Client: The site on my target, a DUF4123 domain-containing protein from Vibrio, features a tryptophan on a helix, against which the starting 63-residue minibinder gathers phenylalanines and a leucine.

The target sequence is: TRFAALGNGPVLAEVVSKQTLESVKSHLEMTPSGSLLFTPSSVDMASVAESLRRRLVVQHGKTQAMMRFYEPRKLVSLIGSMTSHQRQQFFPSLTRIQWFDRDWLDASWHMLEQSQNTPSIWDLTPSQTQLMNLISAHWQGVNA

The starting binder is: MDFYKNDSKETKELVERLKKLKGEDPFDGFDLSRLSGKSPEETRKFFLKLFLKAREKLEKKKK

Predicted structure:
Amino acid sequence: TRFAALGNGPVLAEVVSKQTLESVKSHLEMTPSGSLLFTPSSVDMASVAESLRRRLVVQHGKTQAMMRFYEPRKLVSLIGSMTSHQRQQFFPSLTRIQWFDRDWLDASWHMLEQSQNTPSIWDLTPSQTQLMNLISAHWQGVNA
Amino acid sequence: MDFYKNDSKETKELVERLKKLKGEDPFDGFDLSRLSGKSPEETRKFFLKLFLKAREKLEKKKK
């Protein structure tokens, strides 16, 4: 399933071995269906999984919509539409994401030490949606 | 801390333009890179231009 790529990322990339990581990267180059997610070793897997699960559905006006943030084609626009504070609120358990979208992309940020209230459901505003669409269009056009 | 202190003047100017549109530096403590042989600064400049272009277009639509 598409969520399985999330379940594999943090544990496989962080702990197992360079061999496993290289194998996953080779697979994602050929079939870019997921992303590599990095967490601090002090954060347990159950907390990571729960925080990520909460972001699969976002509030979009009066309705809820699917946000498949693990899909490589979504990440440039998603991350680019956010401030550093917003990225921490959206991904409170992550410090780094790697994904393949025509090239390997590597986004990292510093976690703030203070425990911040993060929303249980992300409010995807019309402004953010428009910005994501514009970023995506520009990103897609770069290799023309 | 000045994340951009070793970056070119052009890259620093792009950051300042983006801050004026958003009110804060979206890349404070944030690094986005490509592995295709481009330097970290070339990558930052590329994405800054890409994100800035999108935000400027959005601001024009609001007018």
């Amino acid at each position: 399933t598409r969520f399985a790529a999330l379940g594999n990322g943090p544990v496989l990339a962080e702990v197992v071995s360079k061999q496993t990581l290289e194998s996953v990267k080779s697979h994602l180059e050929m079939t870019p269906s997921g992303s590599l997610l990095f967490t601090p070793s002090s954060v347990d897997m159950a907390s990571v999984a729960e925080s990520l699960r909460r972001r699969l559905v976002v509030q979009h006006g009066k309705t809820q919509a699917m946000m498949r943030f693990y899909e490589p084609r979504k990440l440039v626009s998603l991350i680019g539409s956010m401030t550093s504070h917003q990225r921490q609120q959206f991904f409170p358990s992550l410090t780094r994401i790697q994904w393949f979208d025509r090239d390997w992309l590597d986004a990292s940020w510093h976690m703030l030490e203070q425990s911040q209230n993060t929303p249980s459901i992300w409010d995807l505003t019309p402004s953010q949606t428009q910005l994501m669409n514009l970023i995506s269009a520009h990103w897609q056009g770069v290799n023309a | 801390m000045d994340f951009y202190k070793n970056d070119s003047k052009e890259t620093k100017e792009l950051v300042e333009r983006l801050k004026k549109l958003k009110g804060e530096d979206p890349f404070d403590g944030f690094d986005l890179s490509r592995l295709s042989g481009k330097s970290p600064e070339e990558t930052r400049k590329f994405f800054l231009k890409l994100f800035l272009k999108a935000r400027e277009k959005l601001e024009k639509k609001k007018k």

Consultant: That tryptophan is the target's W139. The binder's second helix lies along the target surface from Q130 to V142, while its short strand pairs with the target's W104 to H110 stretch. All structures and binding changes here are a model's predictions, not observations.

Client: The first step is L58->F. In the binder's second helix, L58 rests on the target's Q130 and L131. Is predicted binding better, or not?

Consultant: Not. It's far worse, with no reliable pose. The ring may be hard to accommodate in this starting design.

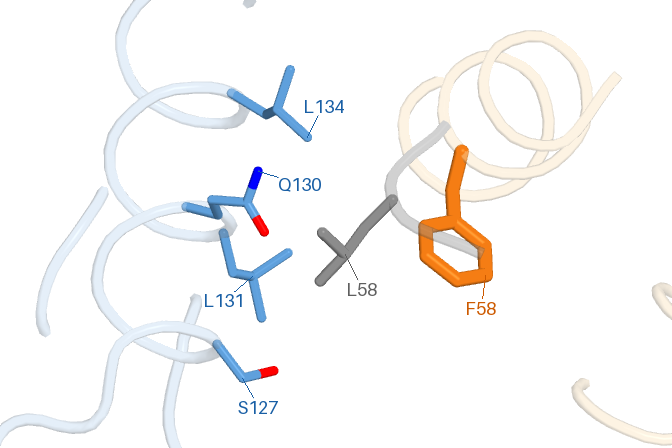
L58->F beside the target's Q130 and L131, with the old side chain gray, the new one orange and target residues blue. Each close-up shows one of several predicted models, with close polar atoms joined by dashes; the text follows the consensus of the predictions, so the two can differ.

Client: Real talk, is L32->F bad news? That strand leucine touches the target's W99 and A107.

Consultant: Yes, predicted binding suffers badly. The model cannot place the binder with confidence, perhaps because a rigid ring crowds the paired strands.

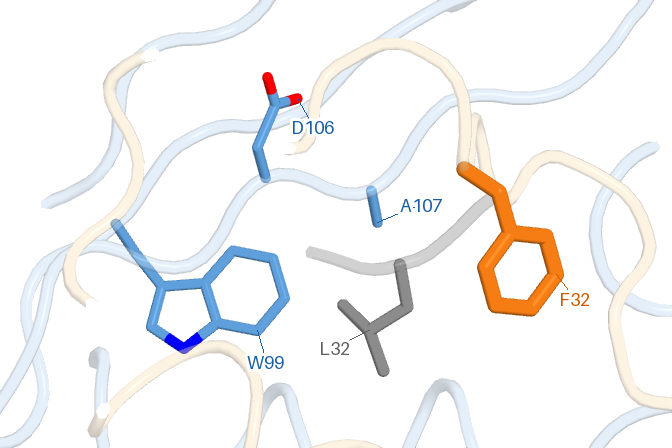
L32->F near the target's W99 and A107.

Client: The binder's D31 makes a backbone hydrogen bond with the target's S108. Could you tell me how binding shifts, if at all, with D31->P?

Consultant: It hardly shifts in the prediction. Proline lacks a backbone NH, and it loses that bond and leans on the target's A107. The binder's G29 switches its backbone pairing from the target's H110 to S108, which may compensate.

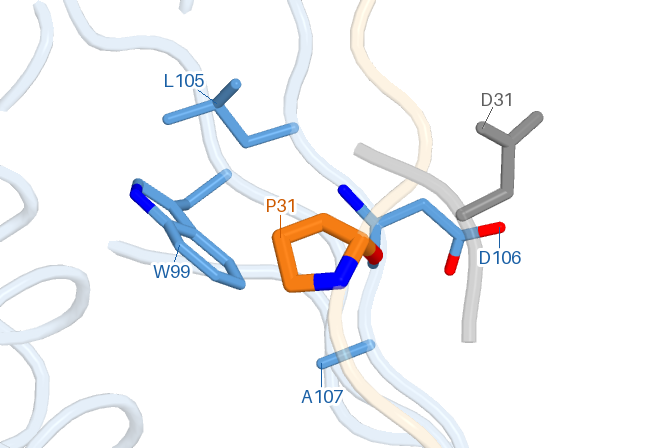
D31->P with the target's D106 and A107.

Client: Classify the effect of K62->Y on binding. This lysine near the binder's end only grazes the target's S127.

Consultant: Essentially unchanged, as modelled. Tyrosine packs against the target's Q130 and hydrogen-bonds to it, but contacts at this edge seem to add little.

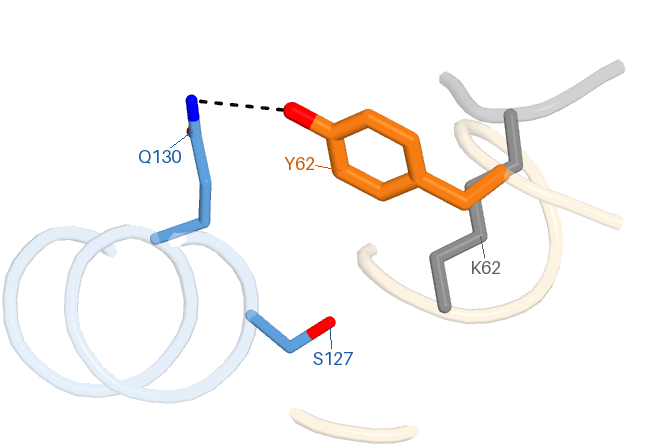
K62->Y beside the target's S127 and Q130.

Client: True or false: K62->R, replacing the same lysine by the target's S127, binds less tightly than the best design so far.

Consultant: True, it is predicted to bind less tightly, and its pose is uncertain. Arginine keeps the charge, and the contacts don't explain the drop.

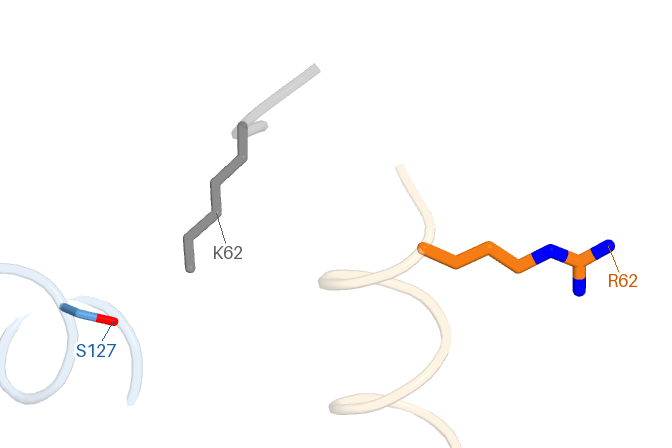
K62->R near the target's S127.

Client: I'm worried S36->T might wreck binding, since that loop serine hydrogen-bonds to the target's D103. Should I be?

Consultant: No, it seems to leave predicted binding alone. Threonine keeps the bond and adds packing on D103, while the binder's L58 slips off the target's L131. Keeping the hydroxyl is probably enough.

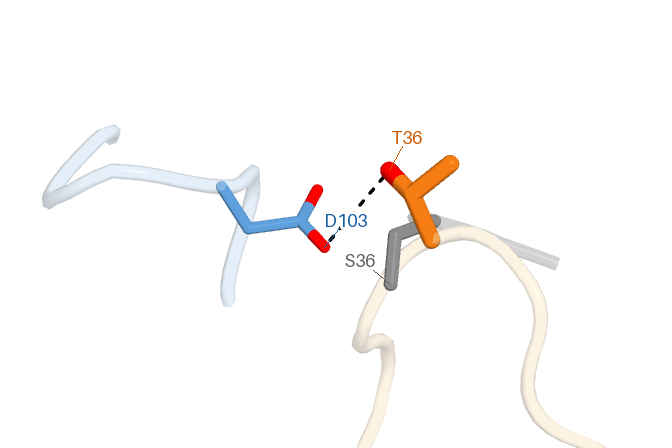
S36->T beside the target's D103.

Client: The binder's A54, in the second helix, sits against the target's L134 and I135. Is binding better after A54->Y?

Consultant: No, it's predicted to be much worse, with no dependable pose. Alanine lets the helices approach closely, and tyrosine probably holds them apart.

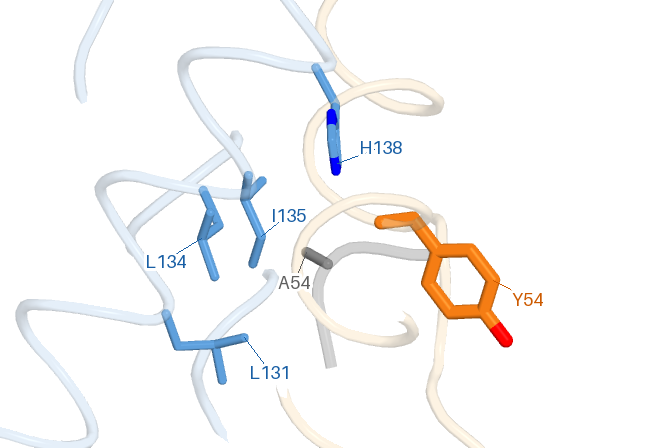
A54->Y among the target's L134, I135 and H138.

Client: Is E24->S/A54->H/L58->Q bad news? On the target, the loop glutamate hydrogen-bonds to T83, the alanine touches L134 and I135, and the leucine touches Q130 and L131.

Consultant: Yes, computed binding suffers severely, and no convincing pose emerges. Putting polar groups against a greasy helix face is a plausible cause, but no single mutation can be blamed.

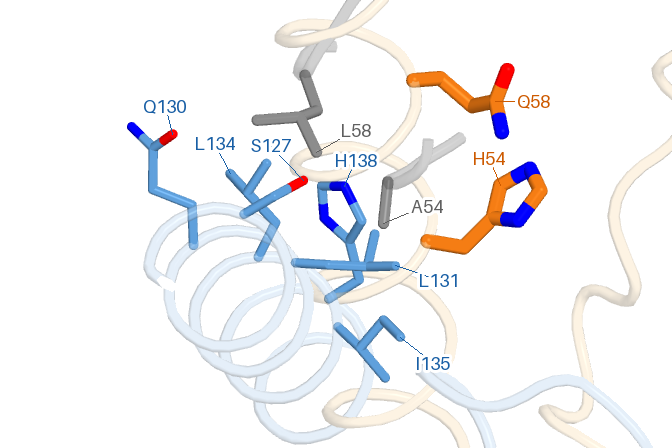
A54->H and L58->Q along the target's Q130, L131, L134 and I135.

Client: How does binding shift with D25->I/F27->N/F47->M? The first two, in a binder loop, just brush the target's S84, while F47 in the second helix packs on the target's L105 and W139.

Consultant: It shifts sharply downward in the model, leaving the placement uncertain. Losing the ring against W139 could matter, as could reshaping the loop, and this step cannot separate them.

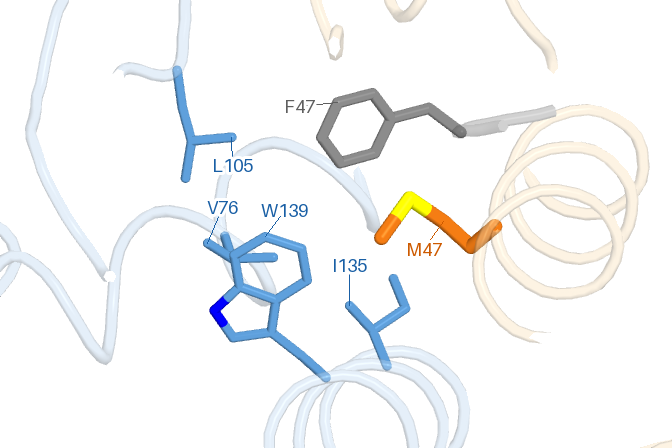
F47->M with the target's L105 and W139.

Client: Classify A54->F, again replacing the alanine against the target's L134 and I135.

Consultant: Greatly decreased predicted binding, without a trustworthy pose. Phenylalanine fares like tyrosine, which points to bulk as the trouble.

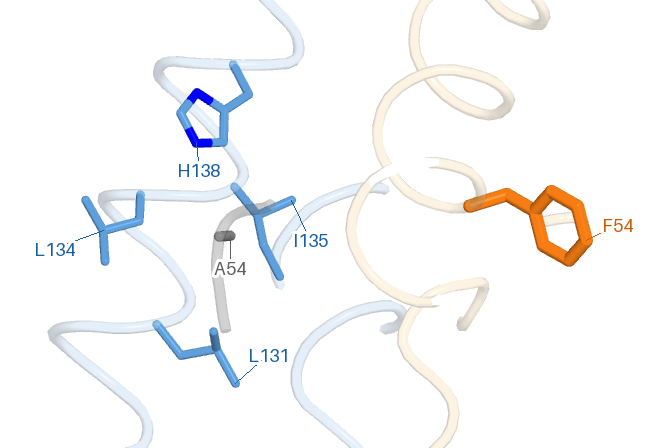
A54->F facing the target's L134 and I135.

Client: True or false: D2->P/K57->E/L58->F binds less tightly. The binder's D2 has no lasting target contact, K57 lies on the target's L134, and L58 on its Q130 and L131.

Consultant: False; it is predicted to bind more tightly and becomes the best design so far. The binder's E57 keeps L134 and adds packing and a hydrogen bond to the target's H138. F58 spreads across the target's S127, Q130 and L131, while P2 stays clear. The binder's R55 loses its bond to the target's G80 backbone, and its K22 approaches the target's R87. Since L58->F alone did so poorly, context evidently matters, and the credit belongs to the set.

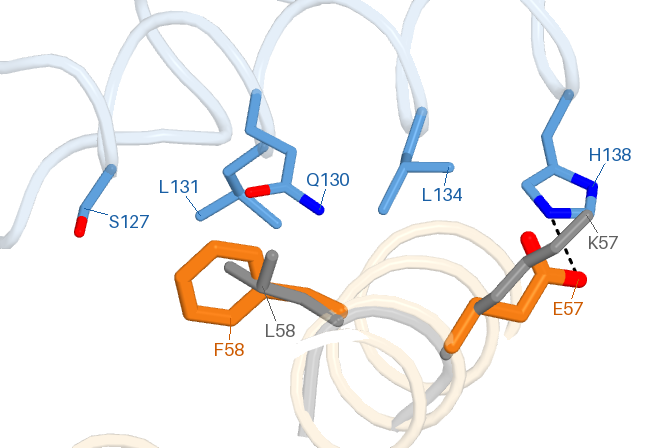
K57->E and L58->F against the target's S127, Q130, L131, L134 and H138.

Client: With those carried forward, should I worry about K22->I? In the binder's first helix, K22 now hydrogen-bonds to the target's M82 backbone and sits near its R87.

Consultant: No, it should enhance predicted binding, and this is now the best design so far. Isoleucine makes no persistent target contact, but the binder's R55 regains its bond to the target's G80. Removing a positive charge near R87 likely relieves repulsion, outweighing the lost hydrogen bond.

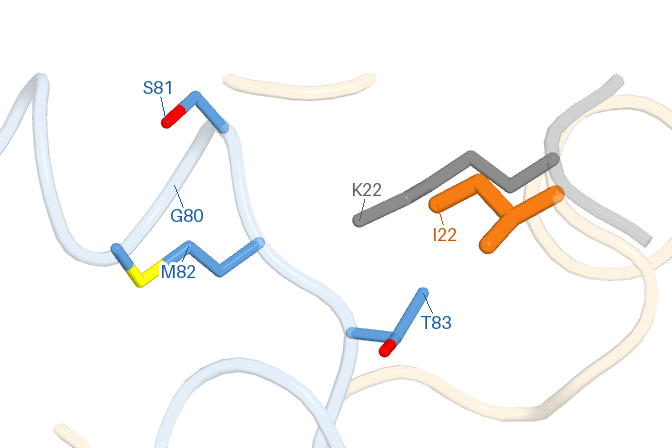
K22->I near the target's M82 and T83.

Client: Is binding better after P2->D/D31->S/E57->K? The binder's P2 is free of the target, D31 pairs with the target's S108 and touches H110, and E57 bonds to the target's H138.

Consultant: Not better; the prediction is about unchanged, so these aren't kept. The binder's S31 retains the pairing and adds a hydrogen bond to H110, K57 returns to the target's L134, and D2 stays clear. The binder's R34 loses its contacts with the target's D103 and L105. Gains and losses may cancel, but F58 apparently doesn't need P2 and E57 in this setting.

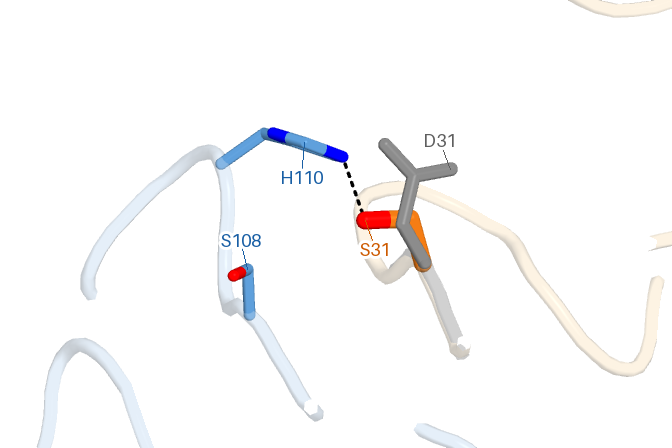
D31->S beside the target's S108 and H110.

Client: Is F30->Y bad news? This strand phenylalanine nestles among the target's I79, R87, A107, S108 and W109.

Consultant: Yes, modelled binding suffers greatly. Tyrosine keeps only R87 and W109, and the binder's P26 loses its backbone bond to R87. The added hydroxyl probably has neither room nor a partner in this largely nonpolar pocket.

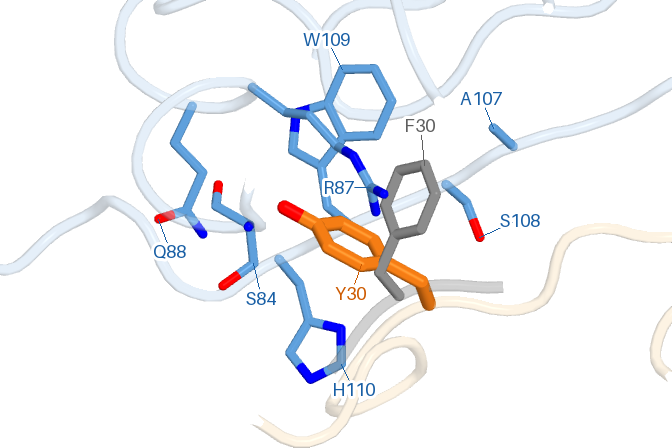
F30->Y with the target's R87, A107 and W109.

Client: How does binding shift with P26->W/L32->K/A54->F? On the target, the loop proline's backbone bonds to R87, the leucine touches W99 and A107, and the alanine meets L134 and I135.

Consultant: It shifts far downward in the prediction, with no settled pose. A54->F was already damaging alone, and a charge in the leucine's nonpolar spot may add to the harm, though the shares are unknown.

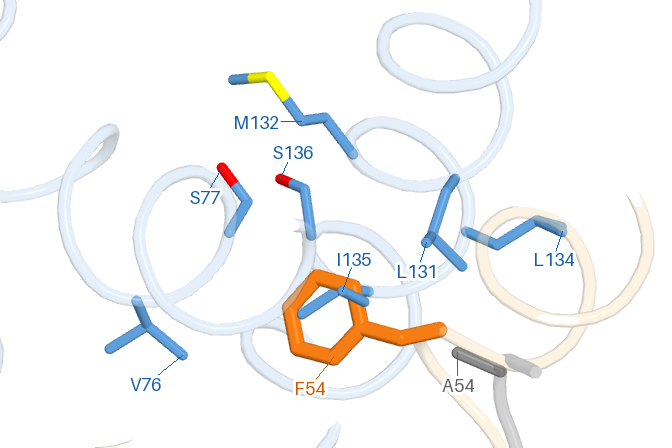
A54->F near the target's L131, L134 and I135.

Client: Classify F30->W, at the ring held by the target's I79, R87, A107, S108 and W109.

Consultant: Decreased, by prediction, though less than with tyrosine. Tryptophan touches the target's I79, G80 and R87 but leaves the strand residues. The binder's P26 also loses the target's R87, and its L32 loses W99. Both replacements suggest a pocket sized for phenylalanine.

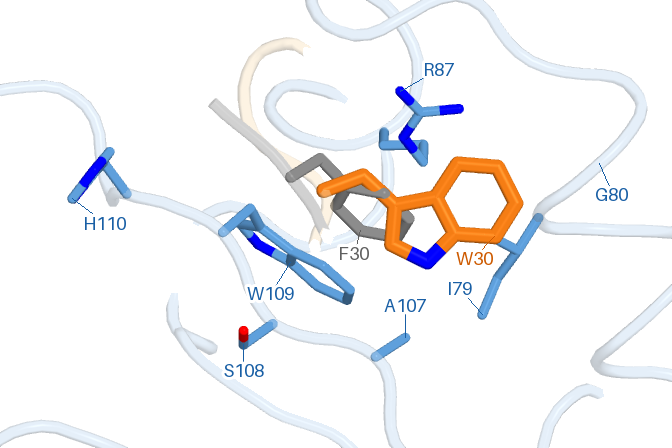
F30->W among the target's I79, G80 and R87.

Client: True or false: R34->K weakens binding. This strand arginine forms a salt bridge with the target's D103 and packs on its L105.

Consultant: False; predicted binding is roughly equal. Lysine touches both without the salt bridge, and the binder's L35 picks up the target's D106. The bridge appears dispensable.

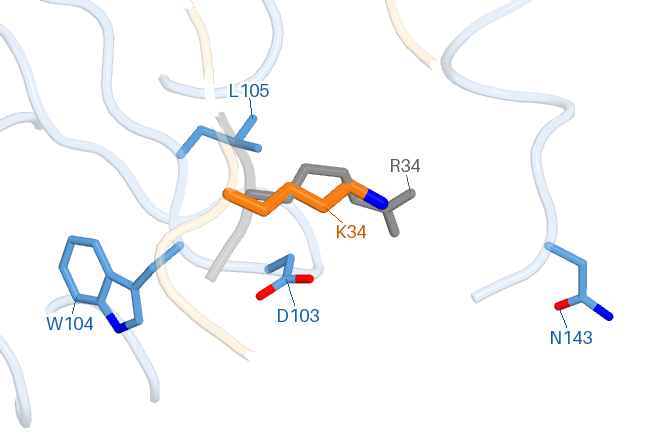
R34->K beside the target's D103 and L105.

Client: Should I worry about R55->Y? In the second helix, R55 hydrogen-bonds to the target's G80 backbone and lies on its L131.

Consultant: No, binding is expected to improve, making this the best design so far. Tyrosine preserves both contacts. The binder's E24 gains a hydrogen bond to the target's S84, while its P26, G29 and F30 lose the target's R87, H110 and A107, respectively. The contacts don't clearly explain the gain, though a stiffer, uncharged donor may suit the spot beside L131.

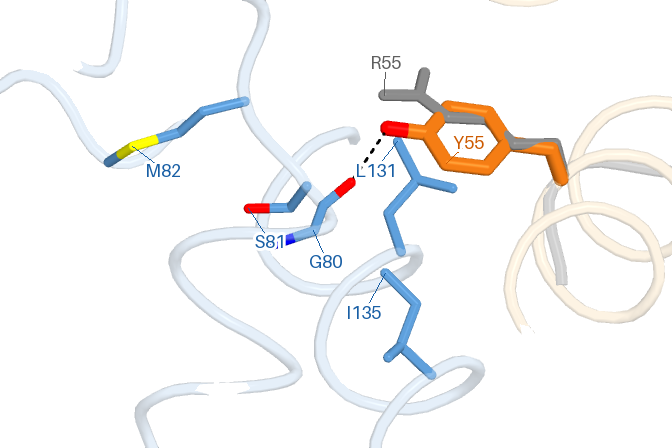
R55->Y with the target's G80 and L131.

Client: On that design, is binding better after L32->F? The leucine now touches just the target's A107.

Consultant: No, it's predicted to be worse. Phenylalanine reaches the target's V76 and I79 as well as A107, and the binder's G29, F30 and F47 regain contacts. Those additions don't account for a decline. Since this mutation also hurt the starting design, the ring may strain the fit.

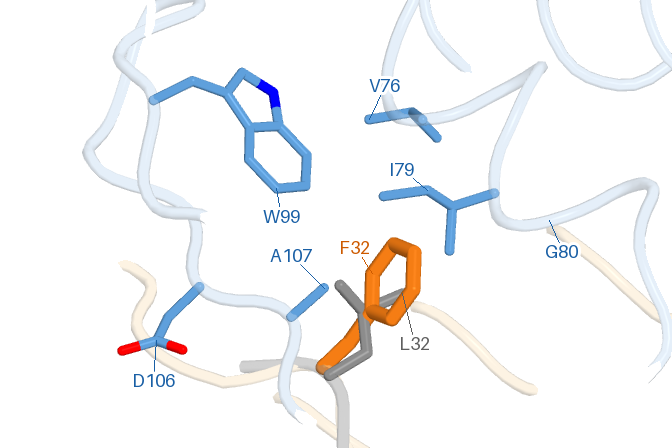
L32->F near the target's V76, I79 and A107.

Client: Which design comes out best overall?

Consultant: The one carrying D2->P/K22->I/R55->Y/K57->E/L58->F. It has a confidently modelled interface and is predicted to bind far better than the start.

Its sequence is: MPFYKNDSKETKELVERLKKLIGEDPFDGFDLSRLSGKSPEETRKFFLKLFLKAYEEFEKKKK

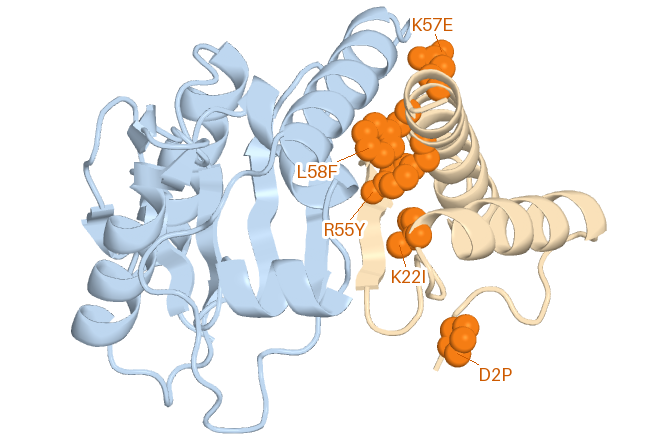
The final complex, with the target pale blue, the binder pale orange and side chains that differ from the start as orange spheres.

Client: So what does this target want from a binder?

Consultant: The predictions favor a paired strand beside a closely packed helix. On the strand side, the backbones of binder residues 31, 33 and 35 bond to the target's S108, D106 and W104. Phenylalanine suits binder position 30, against the target's I79, R87 and W109, and leucine suits 32, over its A107. Serine or threonine at 36 can reach the target's D103.

On the helix, the binder's F46 and L50 cover the target's W139, and its F51 meets G80 and I135, though none of those three was varied. The model prefers tiny alanine at binder position 54, against the target's L134 and I135, and tyrosine at 55, bonding to the target's G80 backbone. Glutamate at 57 and phenylalanine at 58 helped as part of a set, although that phenylalanine hurt on its own.

The predictions argue against bulk at binder position 54, tyrosine or tryptophan at 30, phenylalanine at 32, arginine at 62, and a positive charge at 22 near the target's R87.